A lone histidine stands on a loop of this binding site, with a phenylalanine on a nearby helix and, further along, a hydrophobic sheet fringed with lysines and arginines. The site belongs to ribonuclease P protein component 4 from Archaeoglobaceae, and the binder was an 88-residue miniprotein. Every structure and outcome here was computed, and none has been tested at the bench.

Target: MAVKRDKALEKRIARERIDYLLNLADEVKFRDYELARRYVELAVRIAKKYRIRLKKKKLRFCRGCLHPYRHDKMRVRVSKGVVRITCLNCGHVRRFKLK

Starting binder: QKEVIEAGKKLIEAIRKVKKKKGKHRKAILIILFIFALMELEKLQDVMRKNTGKKNPELKDVYEELKDVIVDIDEEDLFDEVFEEVDD

Folding the sequences together gives this model.
């Protein structure tokens, strides 16, 4: 008899772990910015492994350097239906366009 | 401190006005305000941490009210419906 994996349970646990790690990153980002990055990096790796779409959670961190966004290390600009989020830590710019 | 509180009040008012509007860009504007509201909430929390031993009920009231409107928008899960990320 083959061992049956409960893929729905594994994916639910993965989603919970992603949320937990992103919350930890936000909790420590003003005290230990590099530790916060490591939590974000792990959350992203879990999301990739289980094919979990981050949706609006991808707004919580820089796509370039994986540091969580901080109000004092980011800039948001809006023009002609485009939202630009600039990470002031690494300079990476993300663009979100109206569908 | 007063500047942060006033920015928070303006965001709350703007969000509430946009929620009442009709129009094809209502959802997009709401999401943009949501992003700025998240930043402002963090600024308010930062000010509250720095004011050790000093009560400011207005600051707390604005923080809690802004948090409530943020949660309301977040429950609608509109971001991926309205915006797509582009690389260029």
């Amino acid at each position: 008899m083959a061992v049956k994996r409960d893929k729905a349970l594994e994916k639910r646990i993965a989603r919970e772990r992603i949320d937990y790690l992103l919350n930890l990153a936000d909790e420590v980002k003003f005290r230990d910015y590099e530790l916060a990055r490591r939590y974000v990096e792990l959350a992203v790796r879990i999301a990739k492994k289980y094919r979990i779409r981050l949706k609006k959670k991808k707004l919580r961190f820089c796509r370039g350097c994986l540091h969580p966004y901080r109000h004092d290390k980011m800039r948001v600009r809006v023009s002609k239906g485009v939202v630009r989020i600039t990470c002031l830590n690494c300079g990476h710019v993300r663009r979100f366009k109206l569908k | 401190q007063k500047e942060v509180i006033e920015a928070g009040k303006k965001l709350i008012e703007a969000i509430r006005k946009v929620k009442k509007k009709k129009g094809k860009h209502r959802k997009a504007i709401l999401i943009i305000l949501f992003i700025f509201a998240l930043m402002e909430l963090e600024k308010l929390q930062d000010v509250m941490r720095k004011n050790t031993g000093k009560k400011n009920p207005e600051l707390k009231d604005v923080y809690e009210e802004l948090k409530d409107v943020i949660v309301d928008i977040d429950e609608e899960d509109l971001f991926d419906e309205v915006f797509e990320e582009v690389d260029d």

Initially, the binder's second helix lay against target H71, M74, V76 and V78, while its acidic tail ran along the target strand from R95 toward K99. Each variant carried replacements in the binder and was compared with the incumbent, the best design up to then.

F to L at position 36 was predicted to bind more weakly. The ring had rested on target V76 from the second helix, whereas leucine kept no lasting contact, probably for lack of reach.

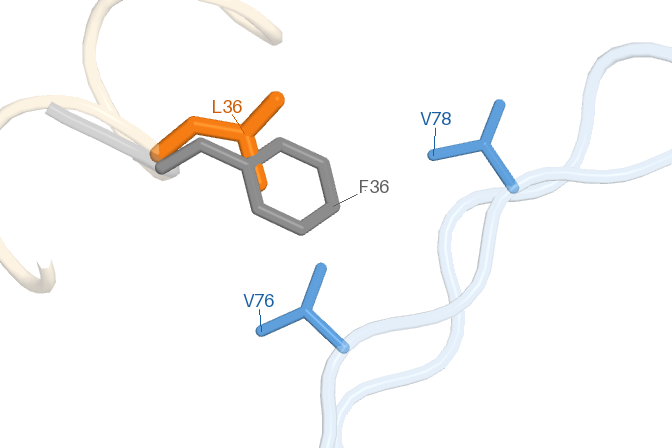
F to L at position 36 near target V76 and V78, with the old side chain gray, the new orange and target residues blue. Only one of the repeated predictions is pictured each time, with dashes for its possible hydrogen bonds; a bond that most other predictions lack is treated as absent in the text.

I to V at position 32, I to T at 35, F to L at 83 and E to I at 84 together ranked far lower. The complex could not be placed reliably. The isoleucines had covered target V78 and V76, and binder F83 had touched target V83, F96 and L98, so shrinking all three may have removed too much hydrophobic surface.

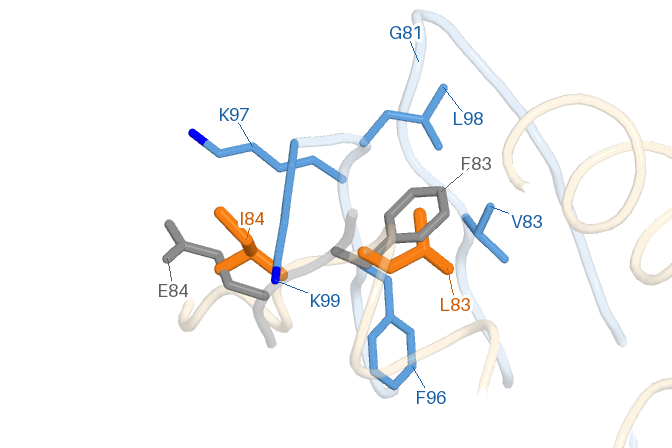
F to L at 83 and E to I at 84, near target F96, L98 and K99.

F to L at position 79, D to N at 80, F to Y at 83 and E to K at 85 were expected to hurt badly. No dependable arrangement emerged. Binder E85 had paired with target R63 and R94, which a lysine should repel, though its effect was not isolated.

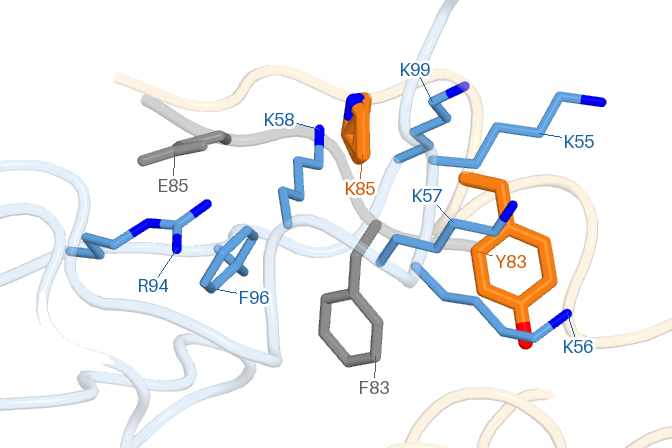
F to Y at 83 and E to K at 85, laid onto the earlier pose, near target R94 and F96.

A to D at position 28, I to R at 35, M to G at 39 and E to K at 81 were predicted to bind much worse. The binder shifted: its R35 lay against target L98, G39 gave up methionine's contacts with target M74 and V76, and binder I32 and F36 left their valine partners. The helix's hydrophobic face had apparently been disrupted.

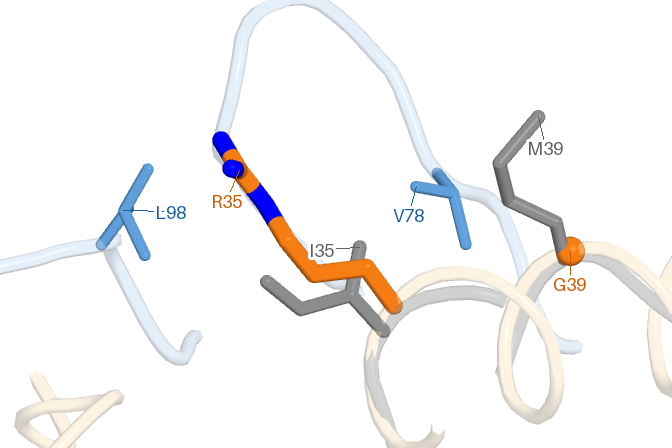
M to G at 39 and I to R at 35, with the old binder laid onto the new pose, near target V78 and L98.

K to H at position 43 left the ranking essentially unchanged, and the incumbent stayed. Histidine leaned on target H71 as lysine had, suggesting that this contact did not require lysine.

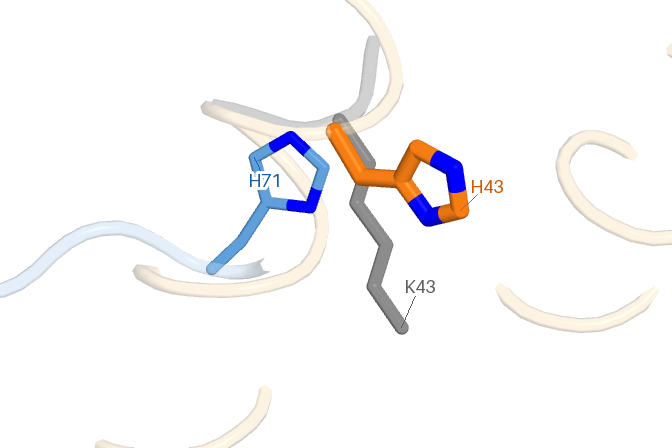
K to H at 43, beside target H71.

Q to N at position 1 made no real predicted difference and was not kept. Neither amide held on to the target from this end of the chain.

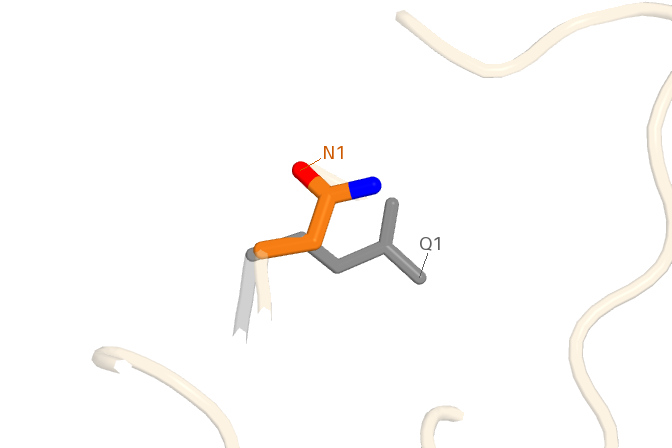
Q to N at 1, with no target residue close enough to draw.

K to L at position 19, A to S at 28, F to W at 83 and E to I at 84 ranked much lower. The binding mode became uncertain. Tryptophan may have fitted poorly where phenylalanine had met target F96 and L98, and isoleucine may have disturbed position 84's backbone pairing with target K97.

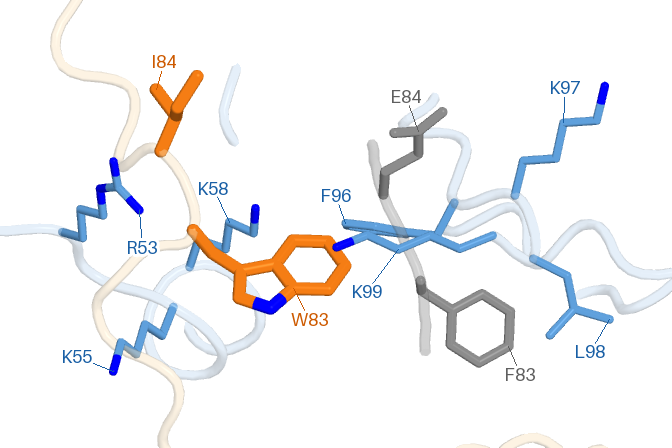
F to W at 83 and E to I at 84, laid onto the earlier pose, near target F96 and K97.

With F to L at position 36, D to S at 80, F to H at 83 and D to A at 88, predicted binding was far weaker. There was no trustworthy complex to inspect. The first replacement had already hurt alone, and the others stripped negative charge and hydrophobicity from a tail facing a basic, partly greasy surface.

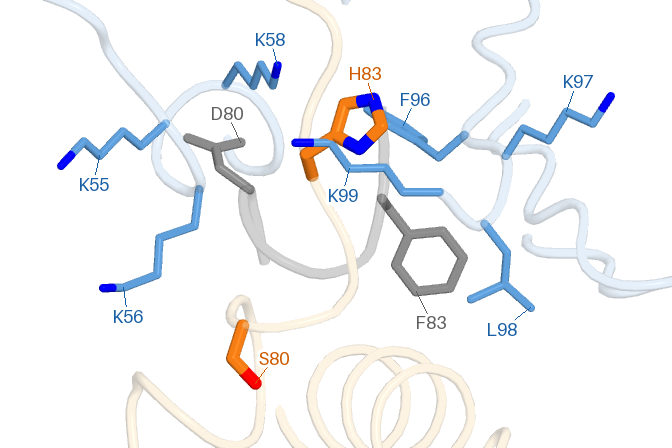
F to H at 83 and D to S at 80, laid onto the earlier pose, near target F96, L98 and K99.

D to V at position 80, E to D at 81, V to A at 82 and E to D at 84 ranked lower. The tail kept its backbone hydrogen bonds, and D84 added a salt bridge to target K99. Binder V80 now touched target K56, but binder D74 lost its backbone hydrogen bond and packing there, perhaps a poor exchange.

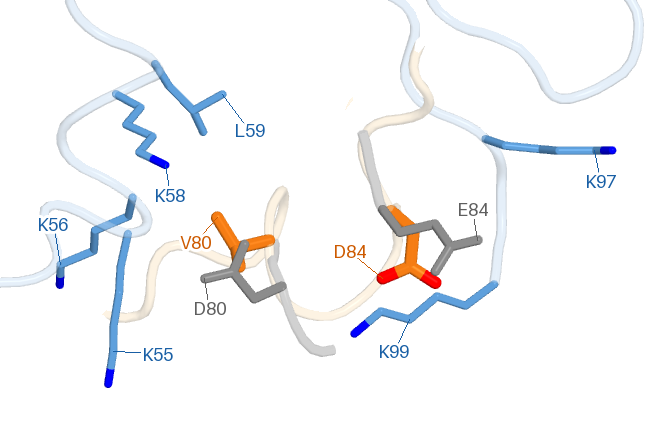
E to D at 84 and D to V at 80, near target K56, K97 and K99.

K to S at position 21, M to K at 39, F to V at 79 and V to A at 82 were predicted to bind far more weakly. Binder V79 still reached target L59 and F96, while K39 traded target V76 for H71 and a hydrogen bond to the M74 backbone. Putting charge on a hydrophobic patch may have been costly, but the contacts hardly explain so large a drop.

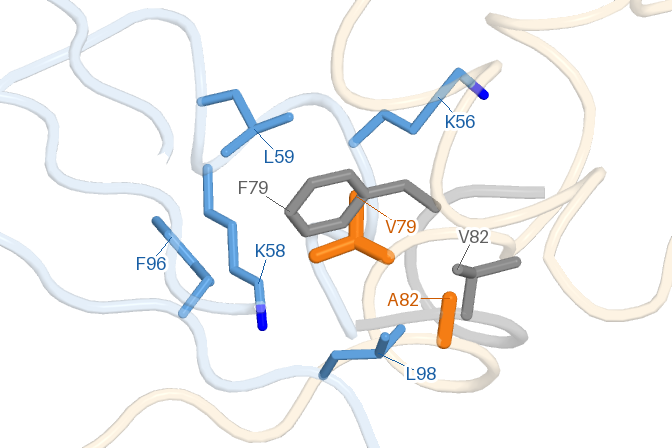
F to V at 79 and V to A at 82, near target L59, F96 and L98.

K to I at position 43 was expected to hurt severely. Lysine had lain against target H71; with isoleucine, the binder's placement became unreliable.

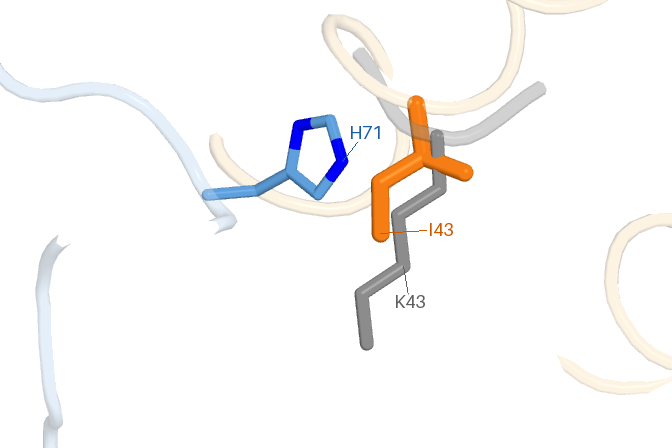
K to I at 43, beside target H71.

K to V at position 43 ranked far lower too, again without a credible complex. Valine and isoleucine both branch at the beta carbon, unlike lysine and histidine, so they may suit this helical position beside target H71 poorly.

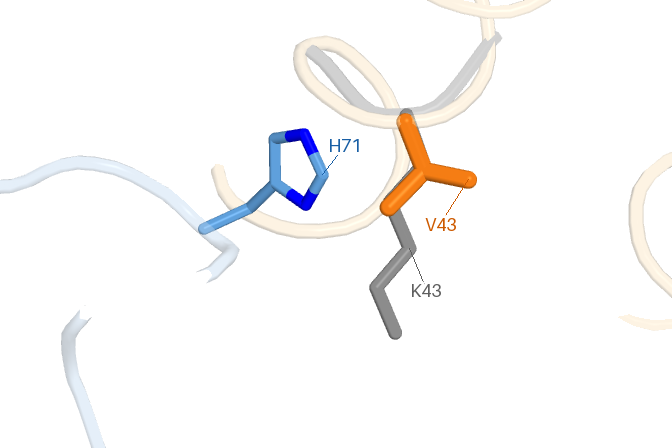
K to V at 43, laid onto the earlier pose, beside target H71.

R to Q at position 49, F to Q at 83, E to K at 85 and D to E at 88 were predicted to bind much worse. The docking was again doubtful. Positions 49 and 88 had only grazed the target, so suspicion falls on the lost ring at 83 and the reversed charge near target R63 and R94.

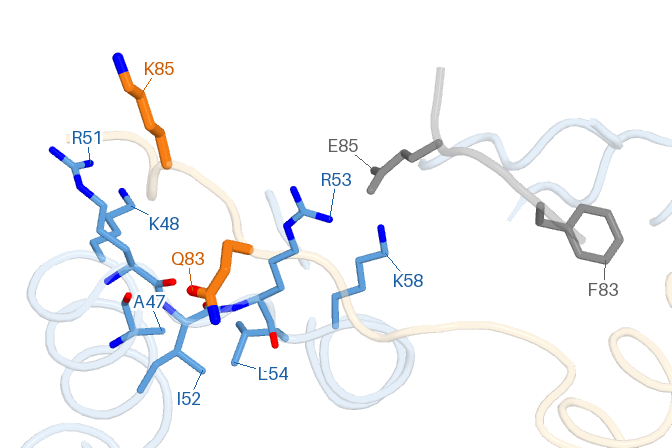
F to Q at 83 and E to K at 85, laid onto the earlier pose, near target R51, R53 and K58.

E to S at position 42 was predicted to bind more tightly and became the incumbent. Glutamate's salt bridge to target K29 and contact with F30 disappeared, but serine kept the hydrogen bond to the H71 backbone and added another to that histidine. Binder F34 and L38 also reached target L59, suggesting that the smaller side chain let the helix settle differently.

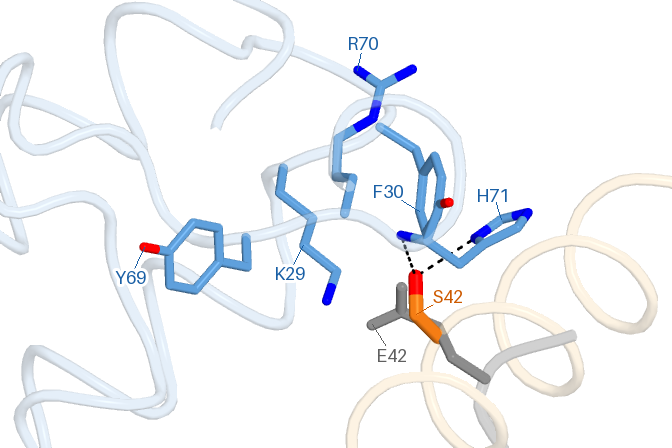
E to S at 42, near target K29, F30 and H71.

On that background, A to Y at position 28, M to Q at 39, K to L at 43 and F to W at 79 ranked lower. Binder Y28 gained a firmer contact with target L98, Q39 and L43 kept their predecessors' partners, and W79 lost only target K58. These small differences do not clearly explain the decline, though glutamine brought polarity to target M74 and V76.

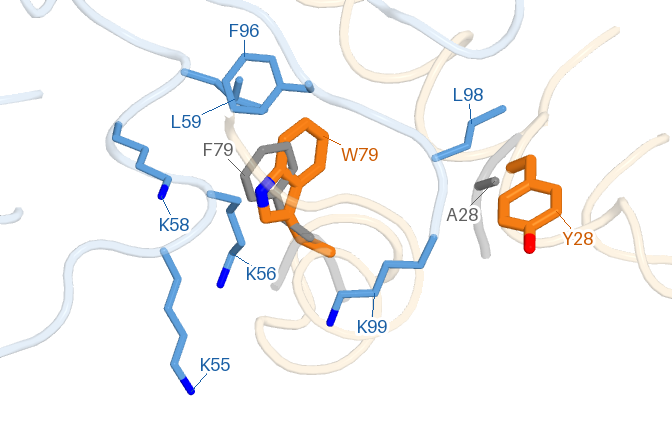
F to W at 79 and A to Y at 28, near target L59, F96 and L98.

Y to E at position 63, D to L at 74, F to I at 83 and E to A at 84 were expected to hurt greatly. Binder I83 kept target F96 and L98 but lost V83 and K97, and A84 no longer touched target K99. Binder Q45 also released target D26 and F30, so the interface seemed to loosen at both ends.

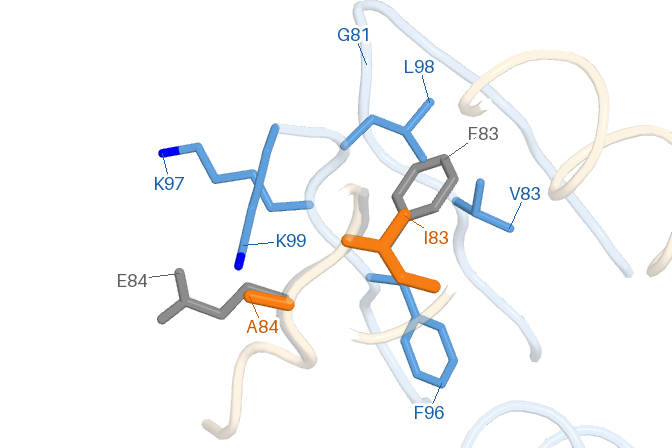
F to I at 83 and E to A at 84, near target V83, F96 and K99.

D to N at position 87 ranked about level, leaving the incumbent in place. A salt bridge to target R63 vanished, so that peripheral pairing probably contributed little.

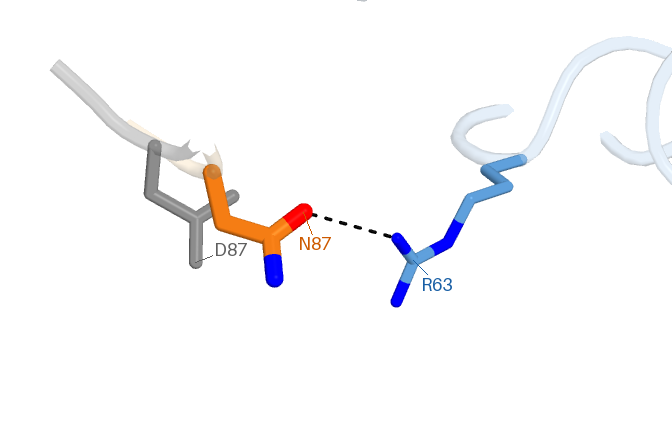
D to N at 87, near target R63.

I to F at position 31, F to M at 34, F to Y at 83 and V to L at 86 were predicted to bind better and were kept. The binder shifted. Isoleucine 31 had made no stable contact, but phenylalanine sat on target L59, V83 and F96, partly where binder F83 had been. Binder Y83 moved to target R63, while M34 and L86 only brushed the target. The tail slid along the strand, with binder D80 and V82 now pairing with target K97 and R95. The new ring at 31 plausibly anchored this arrangement, but it was never tested alone.

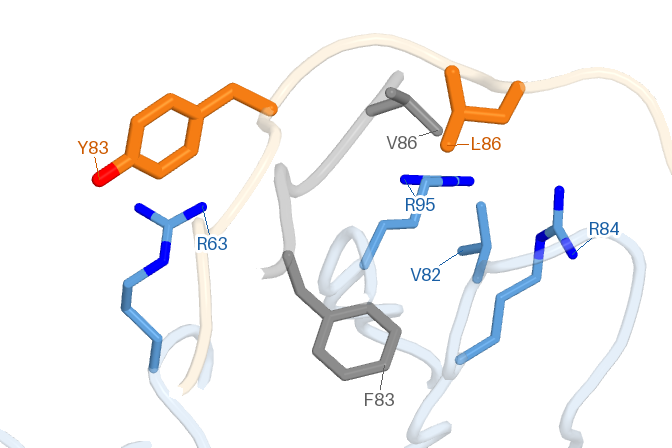
F to Y at 83 and V to L at 86, with the old binder laid onto the new pose, near target R63 and R95.

That variant, which also carried serine at 42, was the best overall. It ranked far above the start, with a confidently predicted interface.

Final binder: QKEVIEAGKKLIEAIRKVKKKKGKHRKAILFILMIFALMELSKLQDVMRKNTGKKNPELKDVYEELKDVIVDIDEEDLFDEVYEELDD

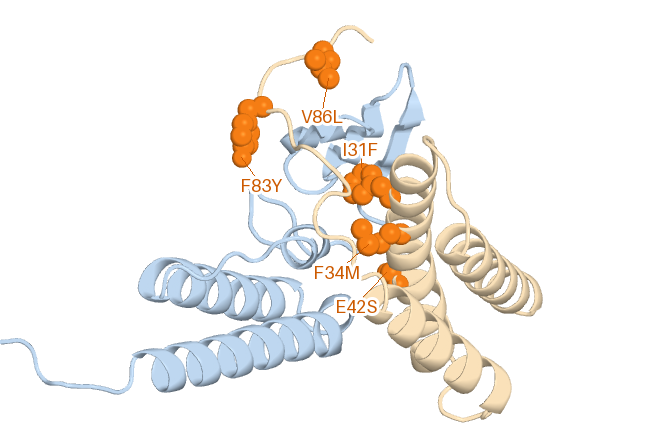
The final complex, with the target pale blue, the binder pale orange and side chains that differ from the start as orange spheres.

For this target, the predictions favor a hydrophobic helical face: binder A28 and I32 against target L98, and binder I35, F36 and M39 around target V76. They favor aromatic rings on target L59 and F96, supplied here by binder F31 and F79. Beside target H71, they prefer a small hydrogen-bonding serine at 42, with lysine or histidine at 43. The tail should pair through its backbone with target R95 and K97 and offer acids to the basic rim, as binder D77 and D80 did to target K99, and binder E81 to target K58, R63 and R94. The predictions argue against leucine at 36 and beta-branched residues at 43. More tentatively, since these came only in combinations, they disfavor polar residues or glycine at 35 and 39, lysines in the acidic tail, and giving up the ring at 83 without another to cover its patch.